# Designing a minibinder around an isoleucine loop of a Macrococcus NUDIX protein

An isoleucine in a loop of the target, a NUDIX domain-containing protein from Macrococcus, offered a binder both a hydrophobic side chain to cover and a backbone to hydrogen-bond. All structures and binding outcomes here are computed predictions, with no measured affinities behind them.

Target sequence: MEFIDQLGHQVVLKKEEPVHDHVLVIALYQNQFVLTHHQIRGIEFPGGKREIGETTFDAAHRELYEETGGRAVSMDYITTYTVFGETSFKKDVFLAQIDSIEDKADYMETWGPVVVNQLEDVKVHRSRLLDDACINYIVKEMISCGWIDD

Starting 79-residue minibinder: MEYLTLEEIKEKLEKIQYQMEENAKNAKKLLKIFYEFGRVRHIFYDQHGEDGNKELSKFIDSLVAMQDILMYKNGLDPF

Predicted structure:
């Protein structure tokens, strides 16, 4: 399935093996979205680059905790998308169920967690990634299939 | 968090715009500028709210658009 991102890049959504260099975590706590306030981009889903020696599952857990203090009791691979920009990259998308959110002194590149009932509730500091066609399609499909409760 | 008046915020945003233009091809310097821009944006909305100054809010939106273009052109695209 294909999309165009807000910078005009082609995006291809296709379930693959979760072995790529980047992760995005759709995180839920008590049926609420757990986002992070990225210092440059604004409020968006947690994510980042896989480190040497990590699986993408390891990276998903680490990025979620680093950026939100969230600790997942489940981490499910959902799909992969490829962005065809100046260089192409692939991002493995995970659904996380969180049972706790720890207050941390340092959230790395972010100012920590933002918990919302709906993505539309993010009015200020809204990252362009929350308006991305591919990411929104994934979230809508997860709600439609019953992976995320409305 | 540091308190800034609307005039101080305006001055910082004008400096950020100039710095983005001057460093449009320098990824390392741009990252430092983008973190400062994020800090000033955070202060503006936290201390003055979205209704604090419509002209500054529009100026911030234009700088966000410039930031996105510069990130793309310098291989700093978000994930």
């Amino acid at each position: 399935m294909e999309f165009i991102d807000q910078l005009g890049h082609q995006v291809v959504l296709k379930k693959e093996e979760p072995v790529h260099d980047h992760v995005l975590v759709i995180a839920l706590y008590q049926n609420q979205f757990v986002l992070t306030h990225h210092q440059i981009r604004g409020i968006e889903f947690p994510g980042g680059k896989r480190e040497i020696g990590e699986t993408t599952f390891d990276a998903a857990h680490r990025e979620l905790y680093e950026e939100t203090g969230g600790r997942a009791v489940s981490m499910d691979y959902i799909t992969t998308y490829t962005v065809f920009g100046e260089t192409s990259f692939k991002k493995d998308v995970f659904l996380a169920q969180i049972d706790s959110i720890e207050d941390k002194a340092d959230y790395m590149e972010t100012w920590g967690p933002v918990v919302v009932n709906q993505l539309e509730d993010v009015k200020v500091h809204r990252s362009r990634l929350l308006d991305d066609a591919c990411i929104n399609y994934i979230v809508k499909e997860m709600i439609s299939c019953g992976w995320i409760d409305d | 968090m540091e308190y800034l008046t609307l005039e101080e915020i305006k001055e910082k945003l004008e400096k950020i715009q100039y710095q983005m233009e001057e460093n449009a091809k320098n990824a390392k310097k741009l990252l430092k500028i983008f973190y400062e821009f994020g800090r000033v944006r955070h202060i503006f909305y936290d201390q003055h709210g979205e209704d604090g100054n419509k002209e500054l809010s529009k100026f911030i939106d234009s700088l966000v658009a410039m930031q996105d273009i510069l990130m793309y052109k310098n291989g700093l695209d978000p994930f």

From the binder's second helix, Phe34 and Tyr35 covered target Ile40, while Arg41 hydrogen-bonded to its backbone, as did Gln67 from the third helix. Binder His42 and Tyr45 extended the interface along the second helix, Asp68 and Tyr72 along the third, and Pro78 and Phe79 into the tail loop. Each swap was made in the binder, on the best design so far, called the parent.

## R39M + P78H + F79D

R39M + P78H + F79D was predicted to be strongly deleterious. Binder Pro78 had rested on target Arg41 and Arg128, and Phe79 on target His22 and Phe89, while Arg39 only grazed target Trp111. A more polar tail may have spoiled that packing, but no reliable complex emerged.

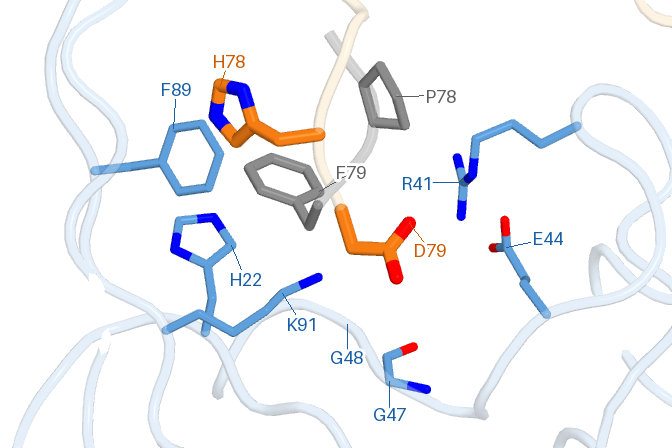
F79D and P78H overlaid on the parent's pose near target His22, Arg41 and Phe89, with old side chains gray, new ones orange and target residues blue. Dashes in these pictures mark polar contacts in a single prediction; a bond that most other predictions lack is treated as absent in the text.

## Y35M + D77N

Predicted affinity was lower with Y35M + D77N. Methionine kept the tyrosine's contact with target Ile40 but lost target Gln39, which may need the broader ring. Tail position 77 remained marginal, and binder Phe79 moved from target His22 to Leu129.

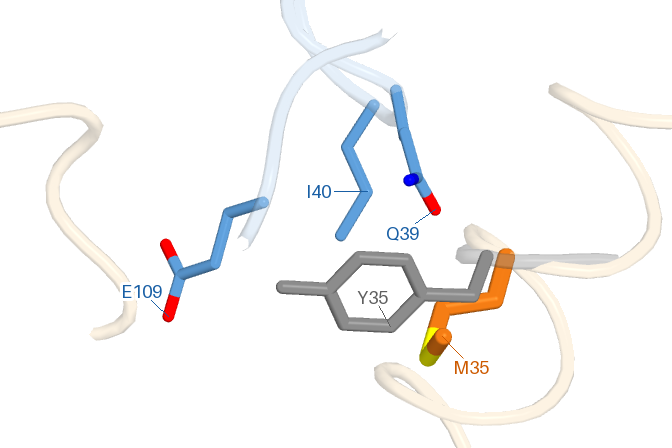
Y35M beside target Gln39, Ile40 and Glu109.

## Y35N + F79L

The calculation disfavored Y35N + F79L. Asparagine likewise held target Ile40 without Gln39. Leucine kept the backbone hydrogen bond to target Lys91 but exchanged target His22 and Phe89 for Tyr81, Val83 and Asp132. Either missing aromatic ring could have mattered.

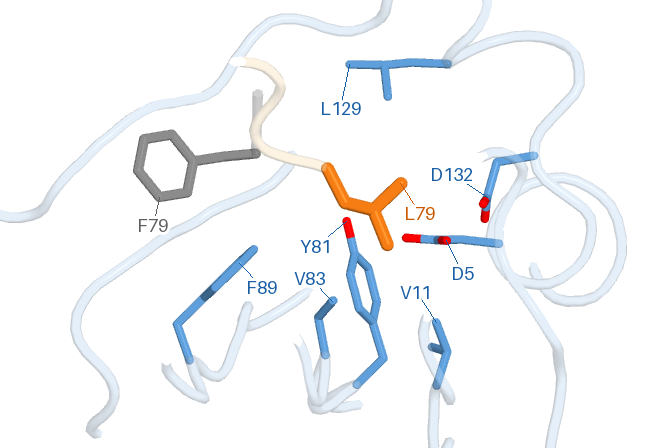
F79L among target Tyr81, Val83, Phe89 and Asp132.

## Q47N + S57V

Q47N + S57V brought a predicted gain and became the parent. Neither position, in the second and third helices respectively, touched the target consistently before or after. Binder Tyr72 gained packing against target Glu86, but the contacts offered no direct explanation.

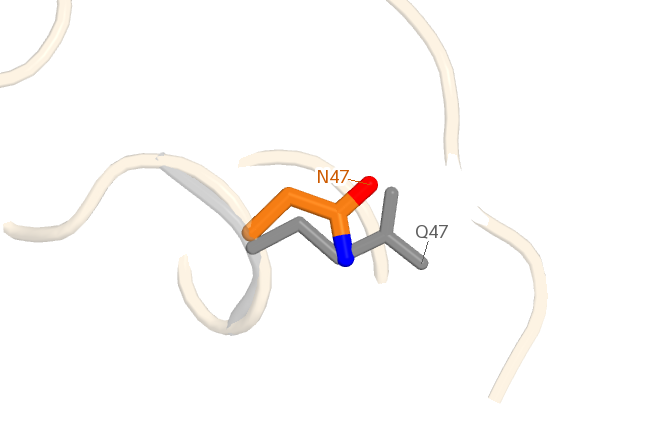
Q47N, with no target residue close enough to draw.

## H42F + H48Y

H42F + H48Y gave a large predicted loss. Phenylalanine lay against target His37 and Trp111 just as histidine had, and position 48, also in the second helix, still lacked a steady partner. The unchanged contacts left the loss unexplained, although that patch may prefer a polar neighbor.

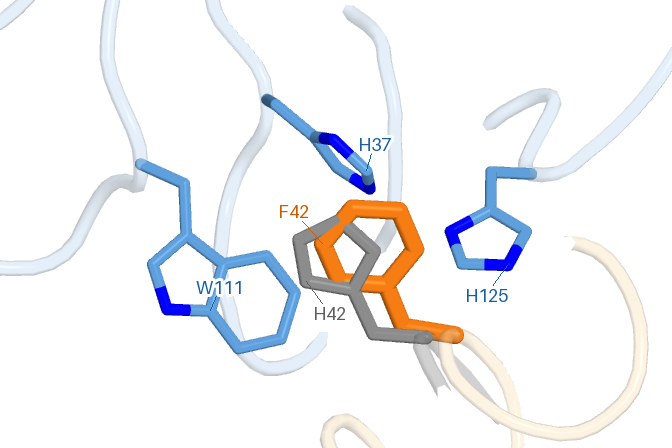
H42F beside target His37, Trp111 and His125.

## R41A + F79W

Predicted affinity was much lower with R41A + F79W. Alanine touched target His125 but could not replace the arginine's hydrogen bond to the target Ile40 backbone. Tryptophan met target Leu7, Phe89 and Leu129, giving up the phenylalanine's hold on target Arg41 and Lys91. The binder shifted, and its Asp68 lost a salt bridge to target Arg128, suggesting disruption well beyond the swaps.

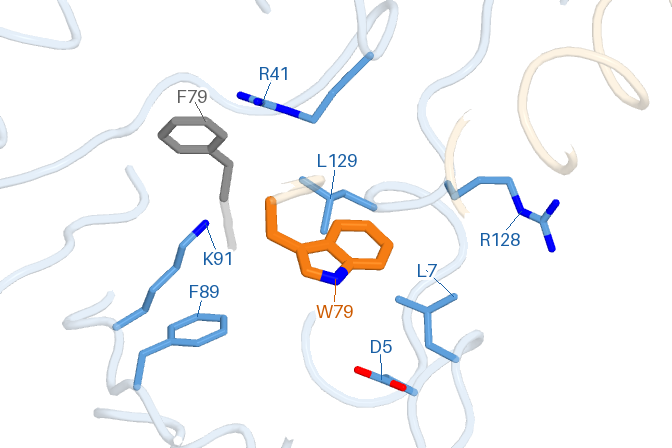
F79W among target Leu7, Phe89, Lys91 and Leu129.

## F34R + Y45S

F34R + Y45S was heavily disfavored by the calculation, which could not place the binder reliably. Binder Phe34 had covered target Ile40, and Tyr45 had lain on target Val124 and His125. A charged chain and a small hydroxyl group were probably poor substitutes for those rings.

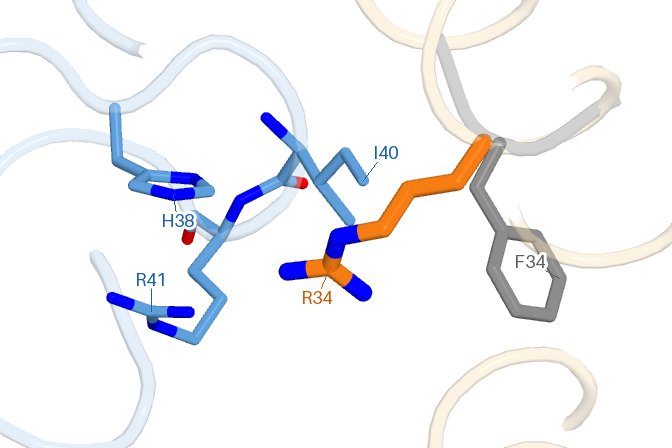
F34R overlaid on the parent's pose near target His38, Ile40 and Arg41.

## Y35H + E50F + D77E

A large predicted loss followed Y35H + E50F + D77E. In the binder's loops, position 50 still touched target Val124, and position 77 kept the parent's salt bridge to target Arg128. Histidine retained target Ile40 but lost Gln39, like the earlier replacements of Tyr35, though this hardly explained the size of the loss.

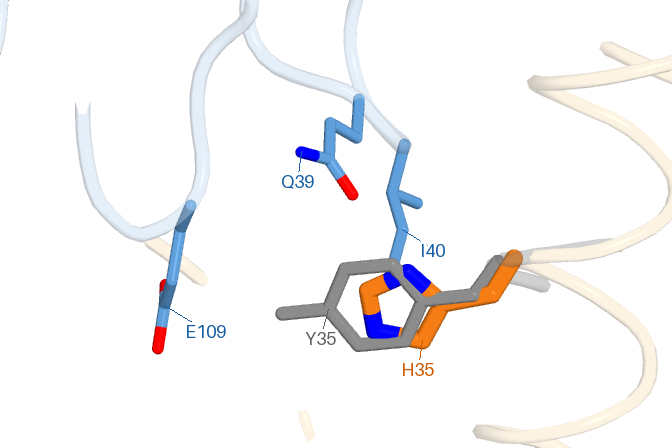
Y35H near target Gln39, Ile40 and Glu109.

## Q67M + Y72R

Q67M + Y72R was predicted to be highly deleterious and yielded no trustworthy pose. Methionine lacks the amide with which binder Gln67 could bond to the target Ile40 backbone. Arginine replaced a ring that had rested on target His9, Gly85 and Glu86, so either swap might have been responsible.

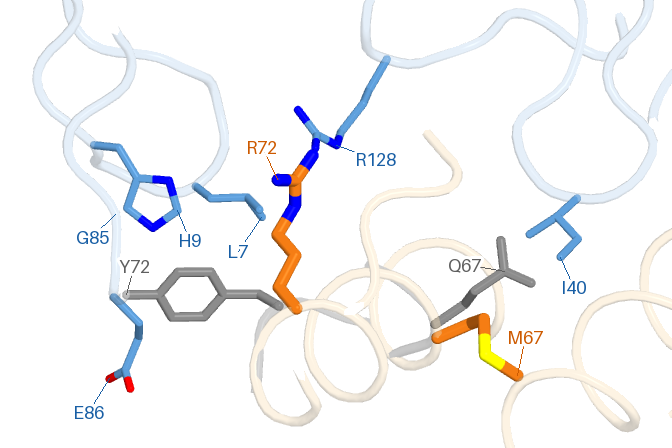
Y72R and Q67M overlaid on the parent's pose near target His9, Ile40 and Glu86.

## R39V + Q67W

The calculation strongly disfavored R39V + Q67W, leaving the binder's placement uncertain. Binder Arg39 had only brushed target Trp111, so the likelier cause was a bulky indole where Gln67 had hydrogen-bonded to target Ile40.

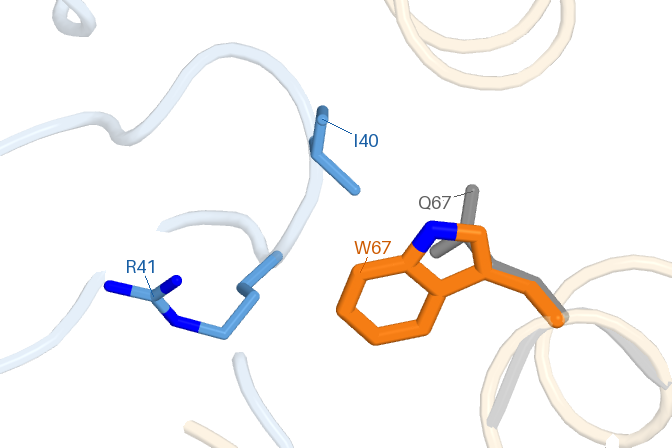
Q67W overlaid on the parent's pose beside target Ile40 and Arg41.

## D68E + Y72H + P78L

D68E + Y72H + P78L was predicted to be neutral, and the parent stayed. Glutamate preserved the salt bridge to target Arg128 and added packing, while leucine took over the proline's contact with target Phe89. Histidine merely skimmed target Leu7 and His9, and binder Phe79 traded its bond to target Lys91 for packing on Leu129. Gains and losses may have cancelled.

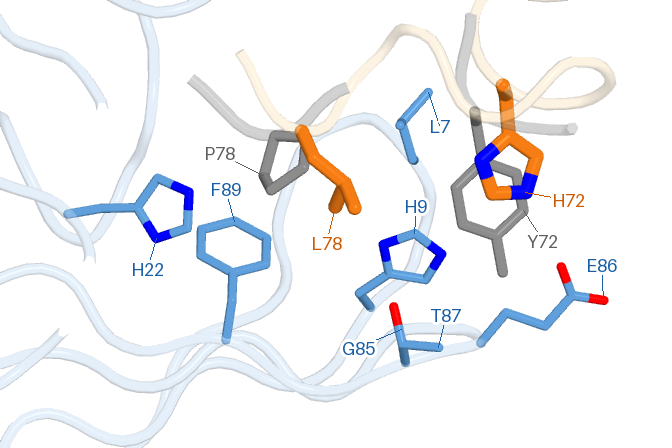
Y72H and P78L near target His9, Glu86 and Phe89.

## Y35R + R41Y + Y45R

Predicted affinity fell sharply with Y35R + R41Y + Y45R, and the binder moved. Its Arg35 hydrogen-bonded to target Gln39 but no longer covered Ile40. Its Tyr41 lay on target His37, Val124 and His125 without the old backbone bond, while its Arg45 left the latter two for faint contacts elsewhere. The new interactions apparently could not compensate for loosening the grip on the isoleucine loop.

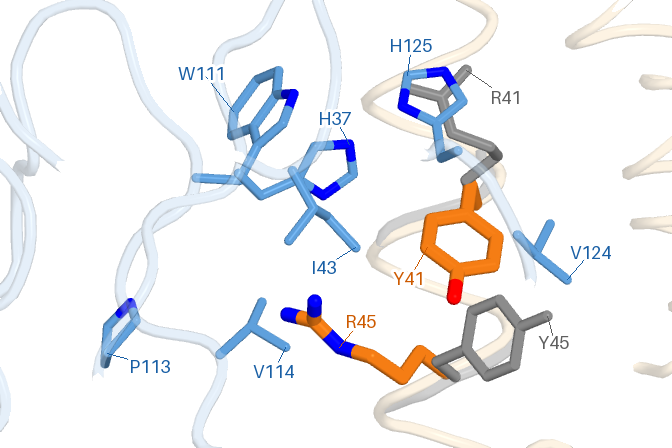
Y45R and R41Y near target His37, Trp111, Val124 and His125, with the parent overlaid on the new pose.

## F34D + D68H + Y72F

F34D + D68H + Y72F produced a large predicted loss and no dependable complex. Aspartate put a charge where binder Phe34 had covered hydrophobic target Ile40, a plausible mismatch. However, the acid paired with target Arg128 and the hydroxyl of binder Tyr72 disappeared too.

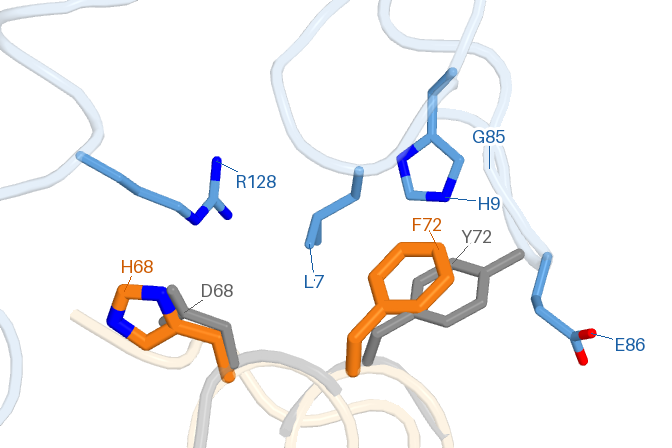
Y72F and D68H overlaid on the parent's pose near target His9, Glu86 and Arg128.

## D77P + P78I

D77P + P78I left predicted affinity about unchanged and was not carried forward. Proline gave up the salt bridge to target Arg128, while position 78 left target Phe89 and formed a backbone hydrogen bond with that arginine. Binder Phe79 packed against target Lys91 instead of bonding to it. The tail seemed able to exchange one arrangement for another.

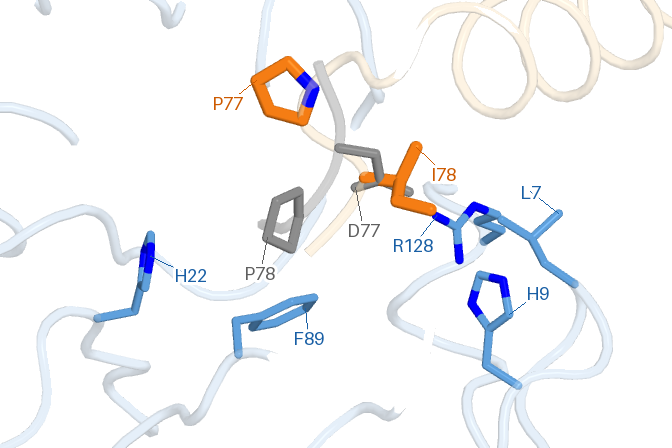
P78I and D77P near target Phe89 and Arg128.

## R39Y + D68N

R39Y + D68N was predicted to be beneficial and became the parent. Tyrosine, like arginine, scarcely reached target Trp111. Asparagine lost the salt bridge and only grazed target Leu7 and Arg128, while binder Tyr72 gained packing on target Leu7. The contacts did not clearly explain the gain, but the charge at 68 appeared dispensable.

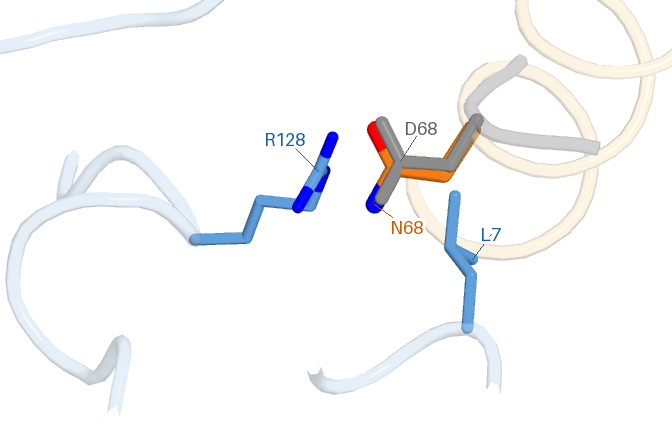
D68N beside target Leu7 and Arg128.

## Q67A + D77L + F79V

Q67A + D77L + F79V was strongly disfavored by the calculation. Alanine lost the hydrogen bond to target Ile40, and leucine the salt bridge to target Arg128. Valine touched target Phe89 instead of Lys91 and Leu129. New packing of binder Met71 on target Ile40 apparently could not offset the missing polar links.

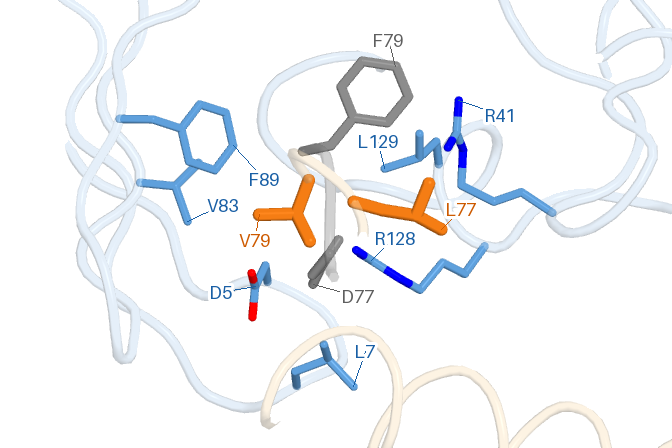
F79V and D77L near target Phe89, Arg128 and Leu129.

## H42Q + H48Y + S62D

The calculation favored H42Q + H48Y + S62D, and these swaps were kept. Glutamine retained the histidine's contacts with target His37 and Trp111, while helical positions 48 and 62 still had no steady partners. Binder Met71 settled against target Ile40 and Arg41, and binder Asn68 against target Arg128, though binder Glu50 left target Val124. Because H48Y had also accompanied H42F, the contrast suggested a preference for polarity at 42, although S62D and the changed parent could also account for it.

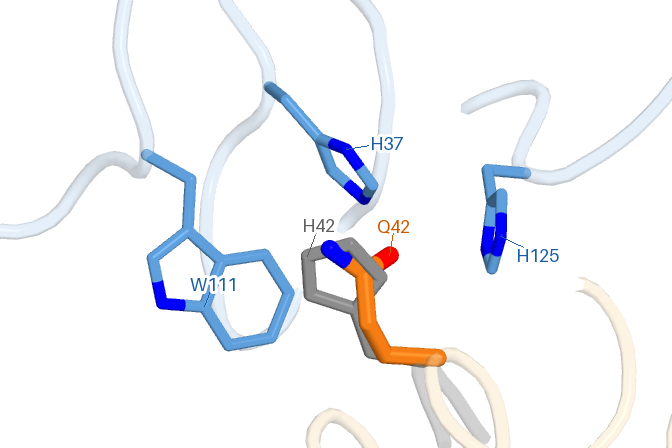
H42Q beside target His37, Trp111 and His125.

## Q47N + S57V + R39Y + D68N + H42Q + H48Y + S62D

The best design overall combined these swaps, with a confidently modelled interface and much higher predicted affinity than the start.

Final sequence: MEYLTLEEIKEKLEKIQYQMEENAKNAKKLLKIFYEFGYVRQIFYDNYGEDGNKELVKFIDDLVAMQNILMYKNGLDPF

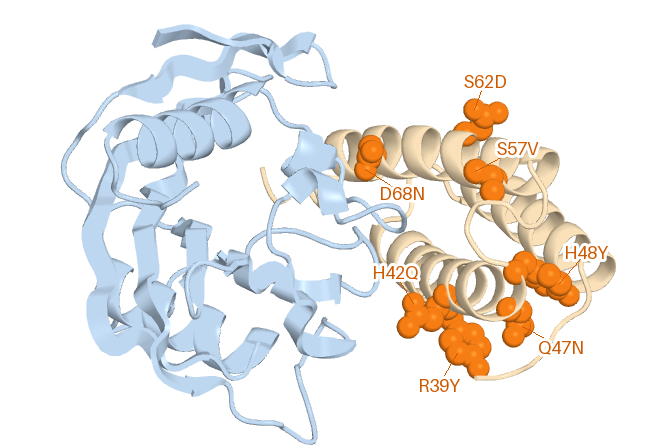
The final complex, with the target pale blue, the binder pale orange and side chains differing from the start as orange spheres.

## What the predictions favored for this target

The predictions favored enclosing target Ile40 with aromatic rings at binder positions 34 and 35, while binder Arg41 and Gln67 hydrogen-bonded to its backbone. Binder Tyr45 added a ring against target Val124 and His125. Every design replacing any of these was disfavored, although no swap was tested alone.

Against target His37 and Trp111, binder position 42 appeared to suit polar glutamine or histidine. Near target Arg128, neutral Asn68 sufficed in a binder whose Asp77 supplied the salt bridge. Binder Tyr72 finally packed on target Leu7 and His9 and hydrogen-bonded to His9 and the Glu86 backbone, though histidine was tolerated there in one combination.

The tail accepted leucine or isoleucine at 78, but all designs replacing binder Phe79 brought predicted losses. Above all, the predictions argued against charged or small replacements for the second helix's interface rings, and against trading the hydrogen-bond donors at binder positions 41 and 67 for hydrophobic side chains of any size.